Redesigning a minibinder against a Rhodococcus fibronectin type III-like protein

The target is a fibronectin type III-like domain-containing protein from Rhodococcus wratislaviensis, and the sequence used here may be one domain of it. The site combines strands bearing nonpolar side chains with neighboring loops and helices, and it includes several basic residues.

Target sequence: DIHVGYRAWLRHDTDPLYPFGHGLGFTTWQWDEALRRDDALDVVLRNTGRRPGKQVVQVYAERATSVIERPERWLVGFAVTRAAPGESVRVTVALPERRFAHWTESGWETEAGDVTLHVGASLVDTPLTTTWRVR

Starting 68-residue minibinder: QSIEEIKELMEELMDMYQIMQQQAYKGGGGARKILLIGNRIFEKLALQLDDMEEEAEEEEAAAAAASQ

At the outset, binder helix 1 sets M14 against target L75, F78 and R99, and pairs D15 with target R98 and R99. Helix 2 lays L47 over target V56 and V80, while its acidic end meets target K54 and R82. All structures and binding effects here are computed and would need confirming by experiment. Each design is built on the parent, meaning the best design so far, and compared with it. Swaps are always in the binder.

1. N39M leaves the binder about equally good in the prediction. The asparagine hydrogen bonds to target Y60, whereas methionine makes only nonpolar contact with that ring and with target F20. The added contact may offset the lost bond. The starting design remains the parent.

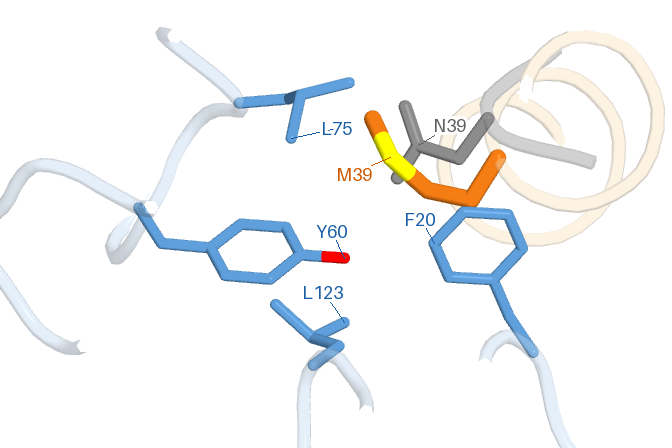
N39M, with the old side chain in gray, the new one in orange, and target F20, Y60, L75 and L123 in blue. Throughout, dashed lines are the polar contacts of just the one model drawn; the text follows the consensus of the predictions, so the two can differ.

2. The computed effect of M14D+D15Y+R40I on binding is strongly unfavorable. The swaps remove a methionine from target L75 and F78, an acid from target R98 and R99, and an arginine from target D13. The variant cannot be placed reliably. Charge on a nonpolar patch and broken salt bridges are both plausible causes.

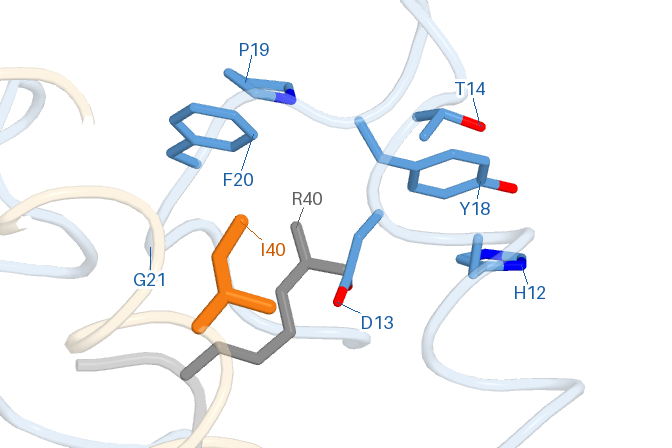
R40I near target H12, D13, Y18 and F20.

3. E11Q+R32K+N39D is predicted to be affinity-neutral. Binder position 11 stays at the fringe near target R99, and position 32 gives up a glancing contact with target L123 and V124. Aspartate 39 keeps the asparagine's hydrogen bond to target Y60, which may be why little changes.

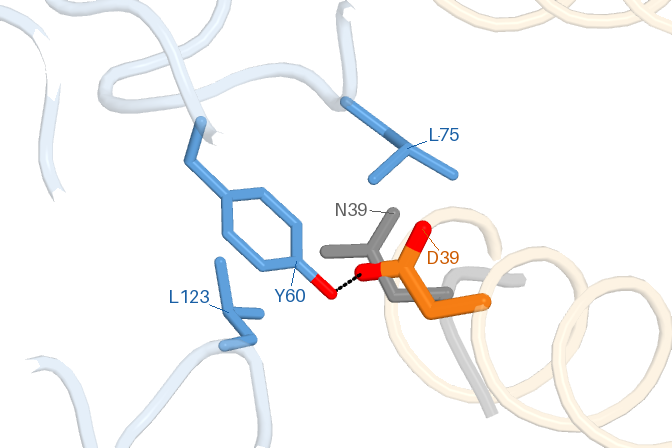
N39D beside target Y60, L75 and L123.

4. The modelled verdict on E43Q is essentially unchanged binding. Glutamate and glutamine both rest against target V56, suggesting that the charge contributes little here.

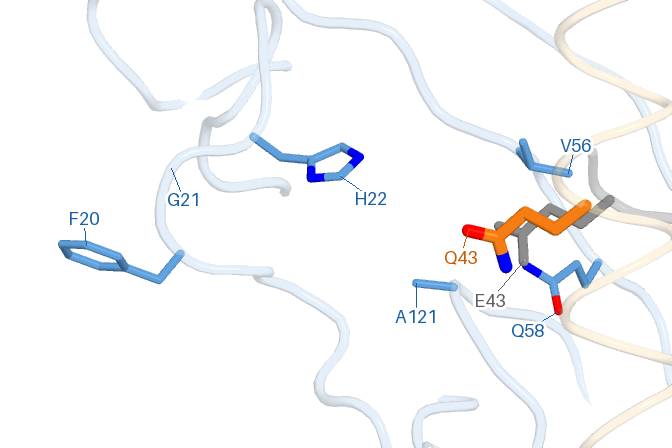
E43Q with target F20, V56, Q58 and A121.

5. With M14Y+I19Y+Q22K, predicted affinity declines from the parent. There, M14 lies on target L75 and F78, I19 meets target W103 and W108, and Q22 hydrogen bonds to the backbone of target A101 and W103. The tyrosines may crowd this face, but the variant's placement is too uncertain to tell.

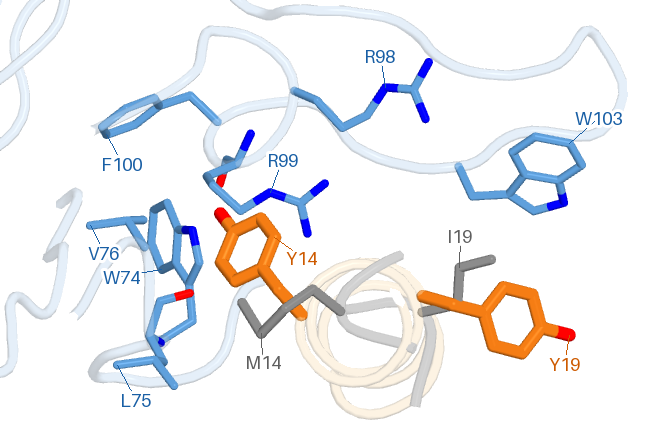
M14Y+I19Y laid onto the parent's pose, near target W74, L75, R99 and W103.

6. D15N+I37L+E43D leaves a weaker predicted binder. Asparagine 15 trades salt bridges with target R98 and R99 for a hydrogen bond to the latter. Position 37 still has no settled partner, and the shorter acid at 43 still touches target V56. The lost charge pairing is a reasonable suspect, though no swap is isolated.

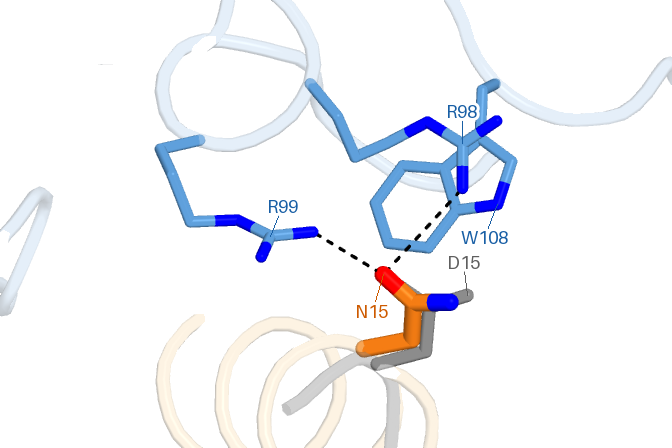
D15N with target R98, R99 and W108, the old binder laid onto the new pose.

7. E54D has no appreciable effect on computed binding. The shorter acid preserves the salt bridge to target R82, and binder D51 now reaches that arginine too. Either chain length seems to serve.

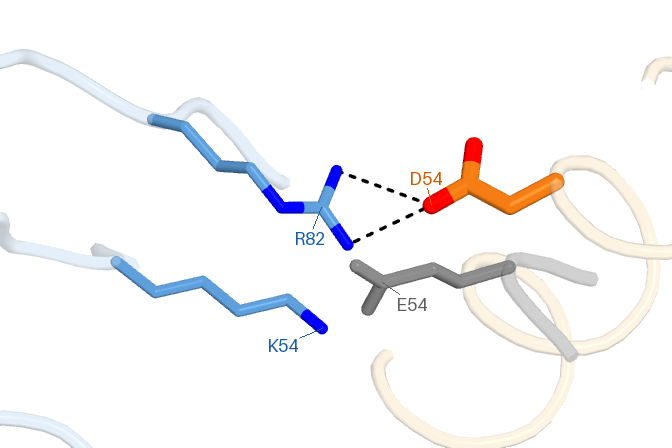
E54D beside target K54 and R82.

8. Q18Y is predicted to reduce affinity. The glutamine hydrogen bonds to target R99 and to the backbone of target R98 and A101. A rigid ring probably cannot reproduce that arrangement, although no dependable bound structure emerges to show it.

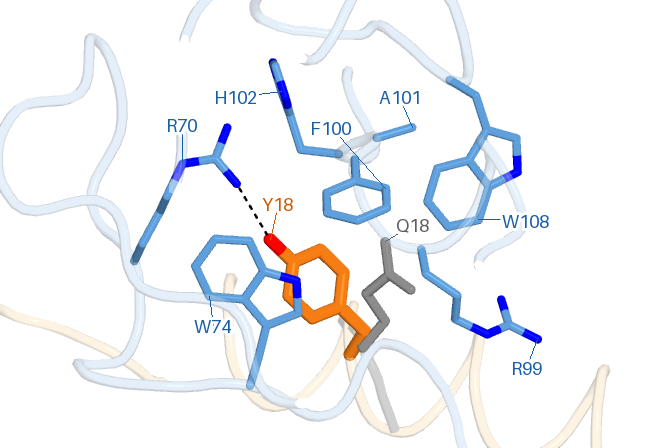
Q18Y among target W74, R99, A101 and W108.

9. For R40K, the computed verdict is about the same binding. The arginine's salt bridge to target D13 gives way to lysine lying against target W9, so that ion pair appears replaceable.

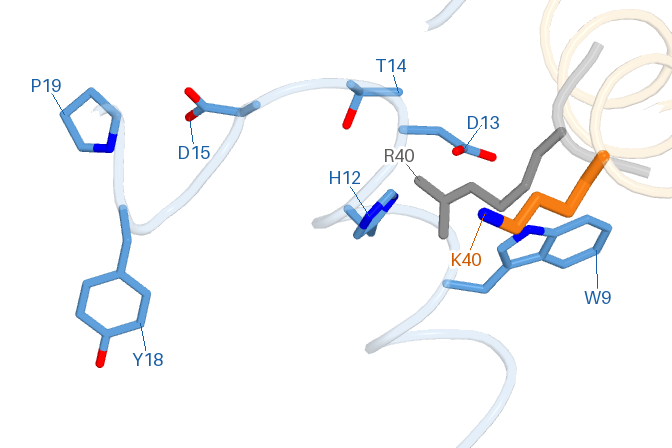
R40K near target W9, H12, D13 and D15.

10. K33R+E43Q+K44M shows no real departure from the parent in predicted affinity. Position 43 moves from target V56 to target F20 and Q58, hydrogen bonding to the latter. Position 33 remains unengaged, and 44 loses its faint contact with target W9, D13 and F20. Binder M14 also leaves target F78, so gains and losses may cancel.

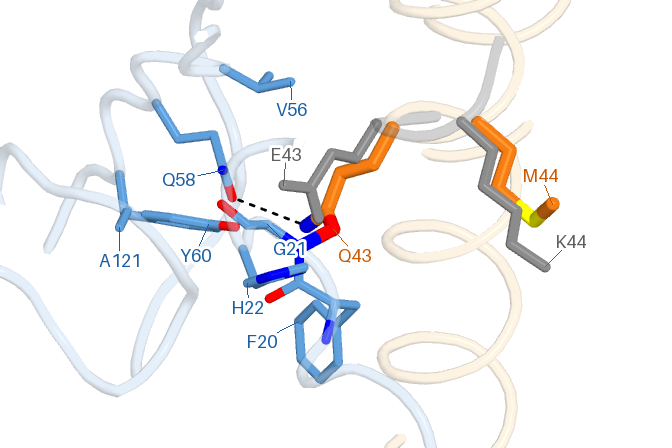
E43Q+K44M with target F20, V56, Q58 and Y60.

11. Q18R leaves the binder about as strong as before in the model. Arginine hydrogen bonds to the backbone of target R99 and A101, where glutamine reaches that of target R98 and A101. It adds contact with target W74 but brings its charge near target R70, perhaps offsetting any benefit. The starting design is still the parent.

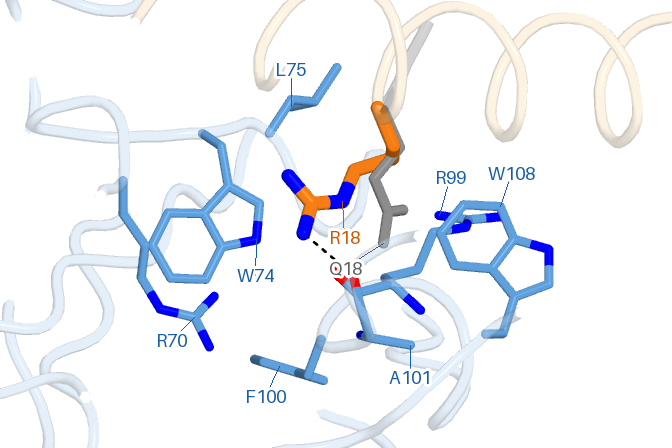
Q18R among target R70, W74, R99 and A101.

12. The computed effect of Q18R+Y25R+K44Q is favorable. The binder shifts, with R18 hydrogen bonding to the backbone of target R99. Position 25 keeps the tyrosine's contact with target R70 and P71 and adds a hydrogen bond to the backbone of target R70, while Q44 only grazes target L24. Binder E11 gains salt bridges to target R98 and R99. Since Q18R alone is neutral, the gain presumably needs at least one of the other swaps. All three pass into the new parent.

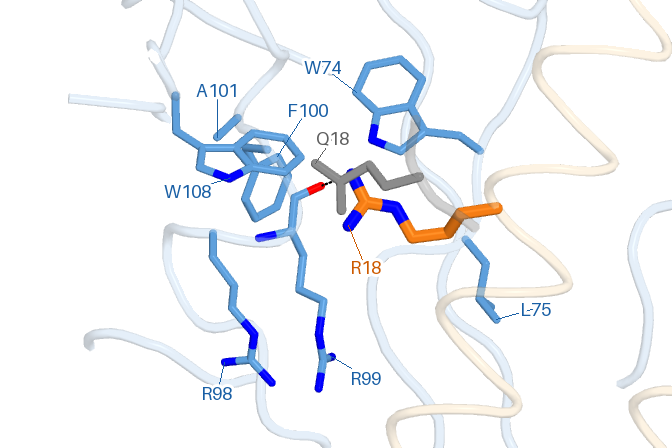
Q18R with target L75, R98, R99 and W108.

13. I37Y comes out affinity-neutral in the prediction. The binder shifts, but neither isoleucine nor tyrosine holds a lasting contact with the target, so the ring apparently adds nothing.

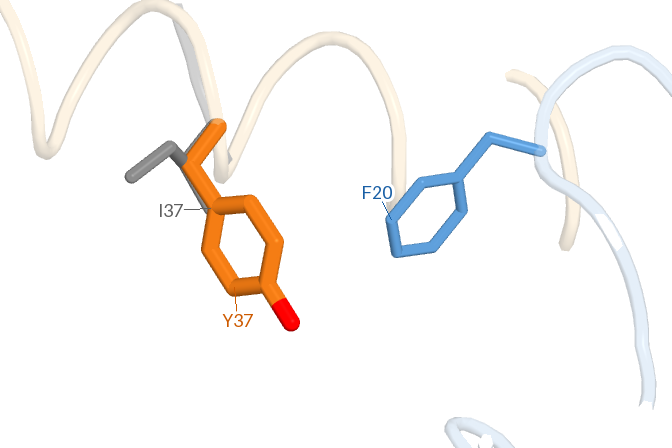
I37Y and target F20, the old binder laid onto the new pose.

14. The modelled verdict on I37K is improved binding. Where isoleucine has no partner, lysine hydrogen bonds to the backbone of target H12. Its flexible, amine-tipped chain probably reaches a carbonyl that tyrosine misses and the aliphatic residues cannot use. Binder L9, L13 and M16 also gain contact with target I2, Y6 and H3, respectively. This design becomes the parent.

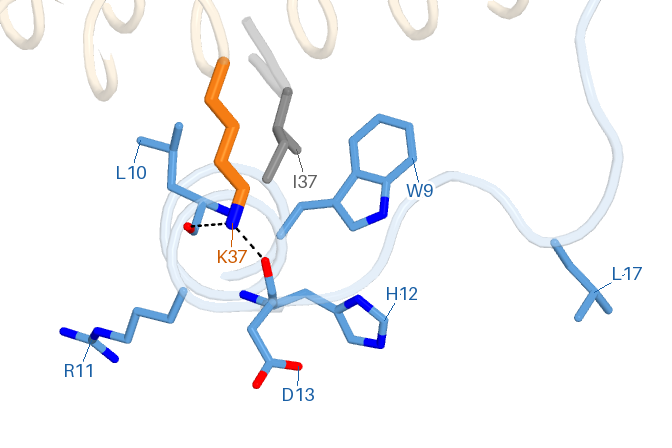
I37K beside target W9, L10, R11 and H12.

15. With E12F, predicted affinity falls below the parent's. The glutamate lies against target I2, but phenylalanine finds no stable partner despite being more hydrophobic. The newly gained contacts of binder L9, L13 and M16 also disappear, which may explain the decline.

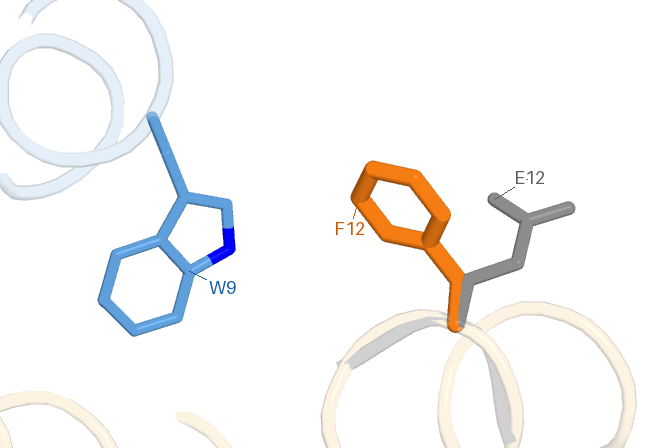
E12F and target W9, the old binder laid onto the new pose.

16. Q21M leaves an equally good binder, as far as the prediction can tell. Glutamine hydrogen bonds to the backbone of target R73 and L75. Methionine cannot, but it nestles among target Y60, W74 and L123, which plausibly compensates. The parent keeps Q21.

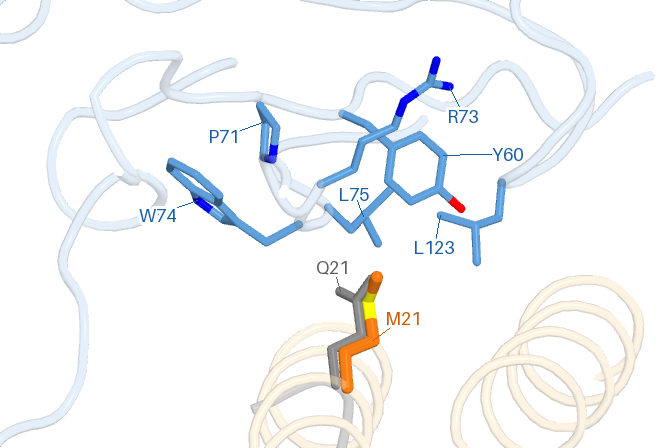
Q21M among target Y60, R73, W74, L75 and L123.

17. G38I has an unfavorable effect on computed binding. The glycine backbone hydrogen bonds to target Y6, whereas isoleucine loses that bond and touches target L10. The binder shifts, and its L9 and L13 leave target I2 and Y6. A branched side chain probably prevents the close approach that glycine allows.

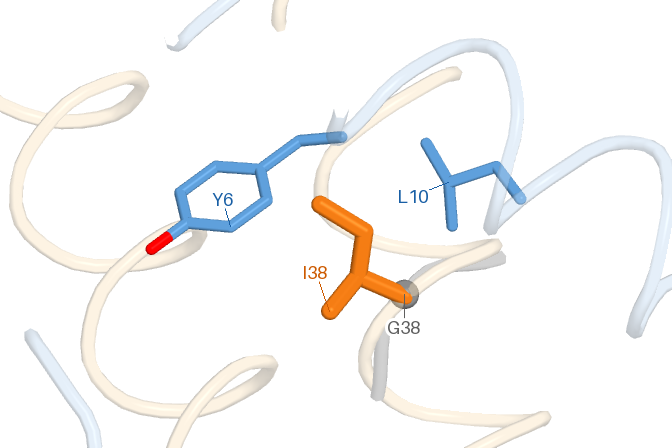
G38I next to target Y6 and L10.

18. E43I is predicted to enhance affinity. Isoleucine keeps the glutamate's contact with target V56 and extends it to target Q58 and S122, while binder L49 picks up target I2. Because E43Q is neutral on the starting design, the benefit probably comes from nonpolar fit more than from removing charge. The swap joins the parent.

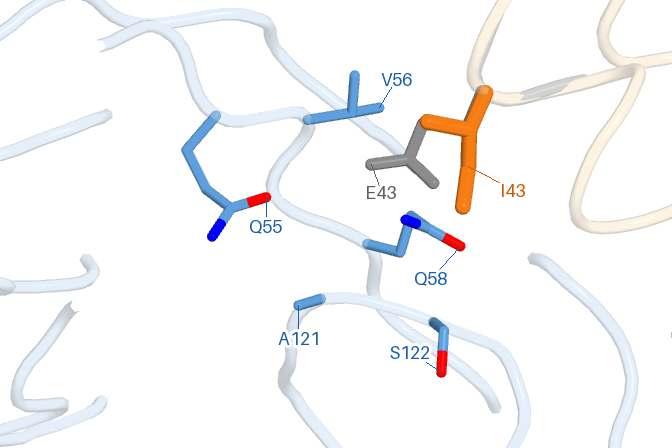
E43I with target V56, Q58, A121 and S122.

19. With Q21M on this parent, predicted affinity drops steeply. The hydrogen bonds to the backbone of target R73 and L75 are again lost, but methionine now touches only target P71. Binder L9 and L13 leave target I2, and binder E12 loses its hydrogen bond to target H3. The compensation seen in design 16 seems unavailable with I43 present, so Q21 stays.

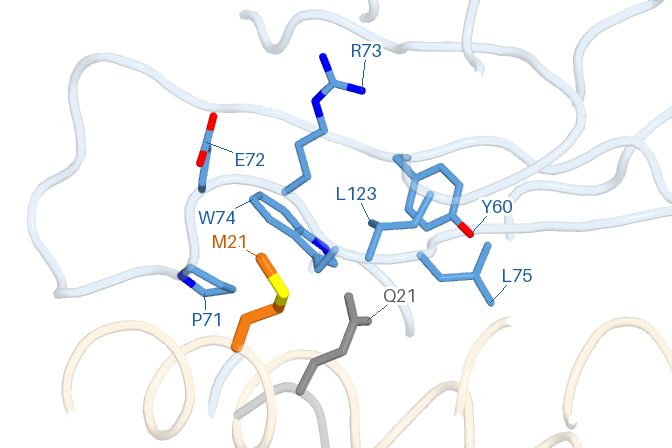
Q21M near target P71, R73, W74 and L75.

The best design overall is design 18, carrying Q18R+Y25R+I37K+E43I+K44Q. It is predicted to bind far better than the start, and its interface is modelled with confidence.

Final sequence: QSIEEIKELMEELMDMYRIMQQQARKGGGGARKILLKGNRIFIQLALQLDDMEEEAEEEEAAAAAASQ

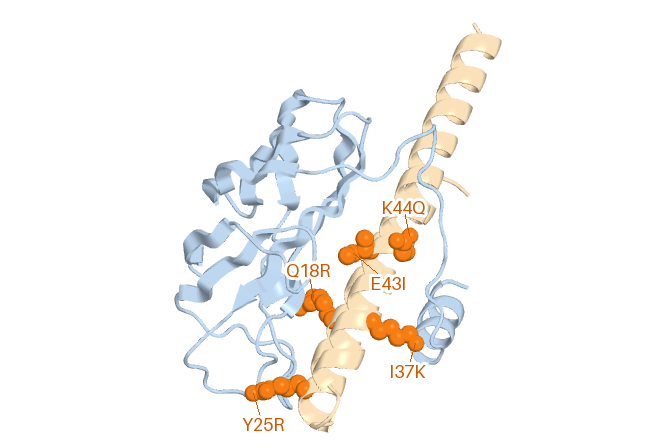
The final complex, with the target in pale blue, the binder in pale orange and the side chains that differ from the start as orange spheres.

The predictions favor a nonpolar center on the binder. M10, M14, Y17 and F42 cover the patch formed by target L75 and F78, while L9, L13, M16, I41 and L45 gather around target I2, Y6 and W9. Beside target V56, isoleucine is preferred to glutamate at binder position 43. Of these positions, only 43 is tested by single swaps, so the roles of the others are inferred from the modelled contacts.

Around that center, the predictions favor long hydrogen bond donors that reach the target's backbone: binder R18, Q21, R25 and K37, with the clearest evidence at 21 and 37. Acids suit the basic edges, where binder E11 meets target R98 and R99, and binder D50, D51 and E54 meet target K54 or R82.

The predictions argue against aromatic rings at binder positions 12 and 18, a bulky replacement for G38, and changing M14 together with its interface neighbors. They also favor keeping glutamine at 21, since methionine is tolerated on one parent and very costly on the next.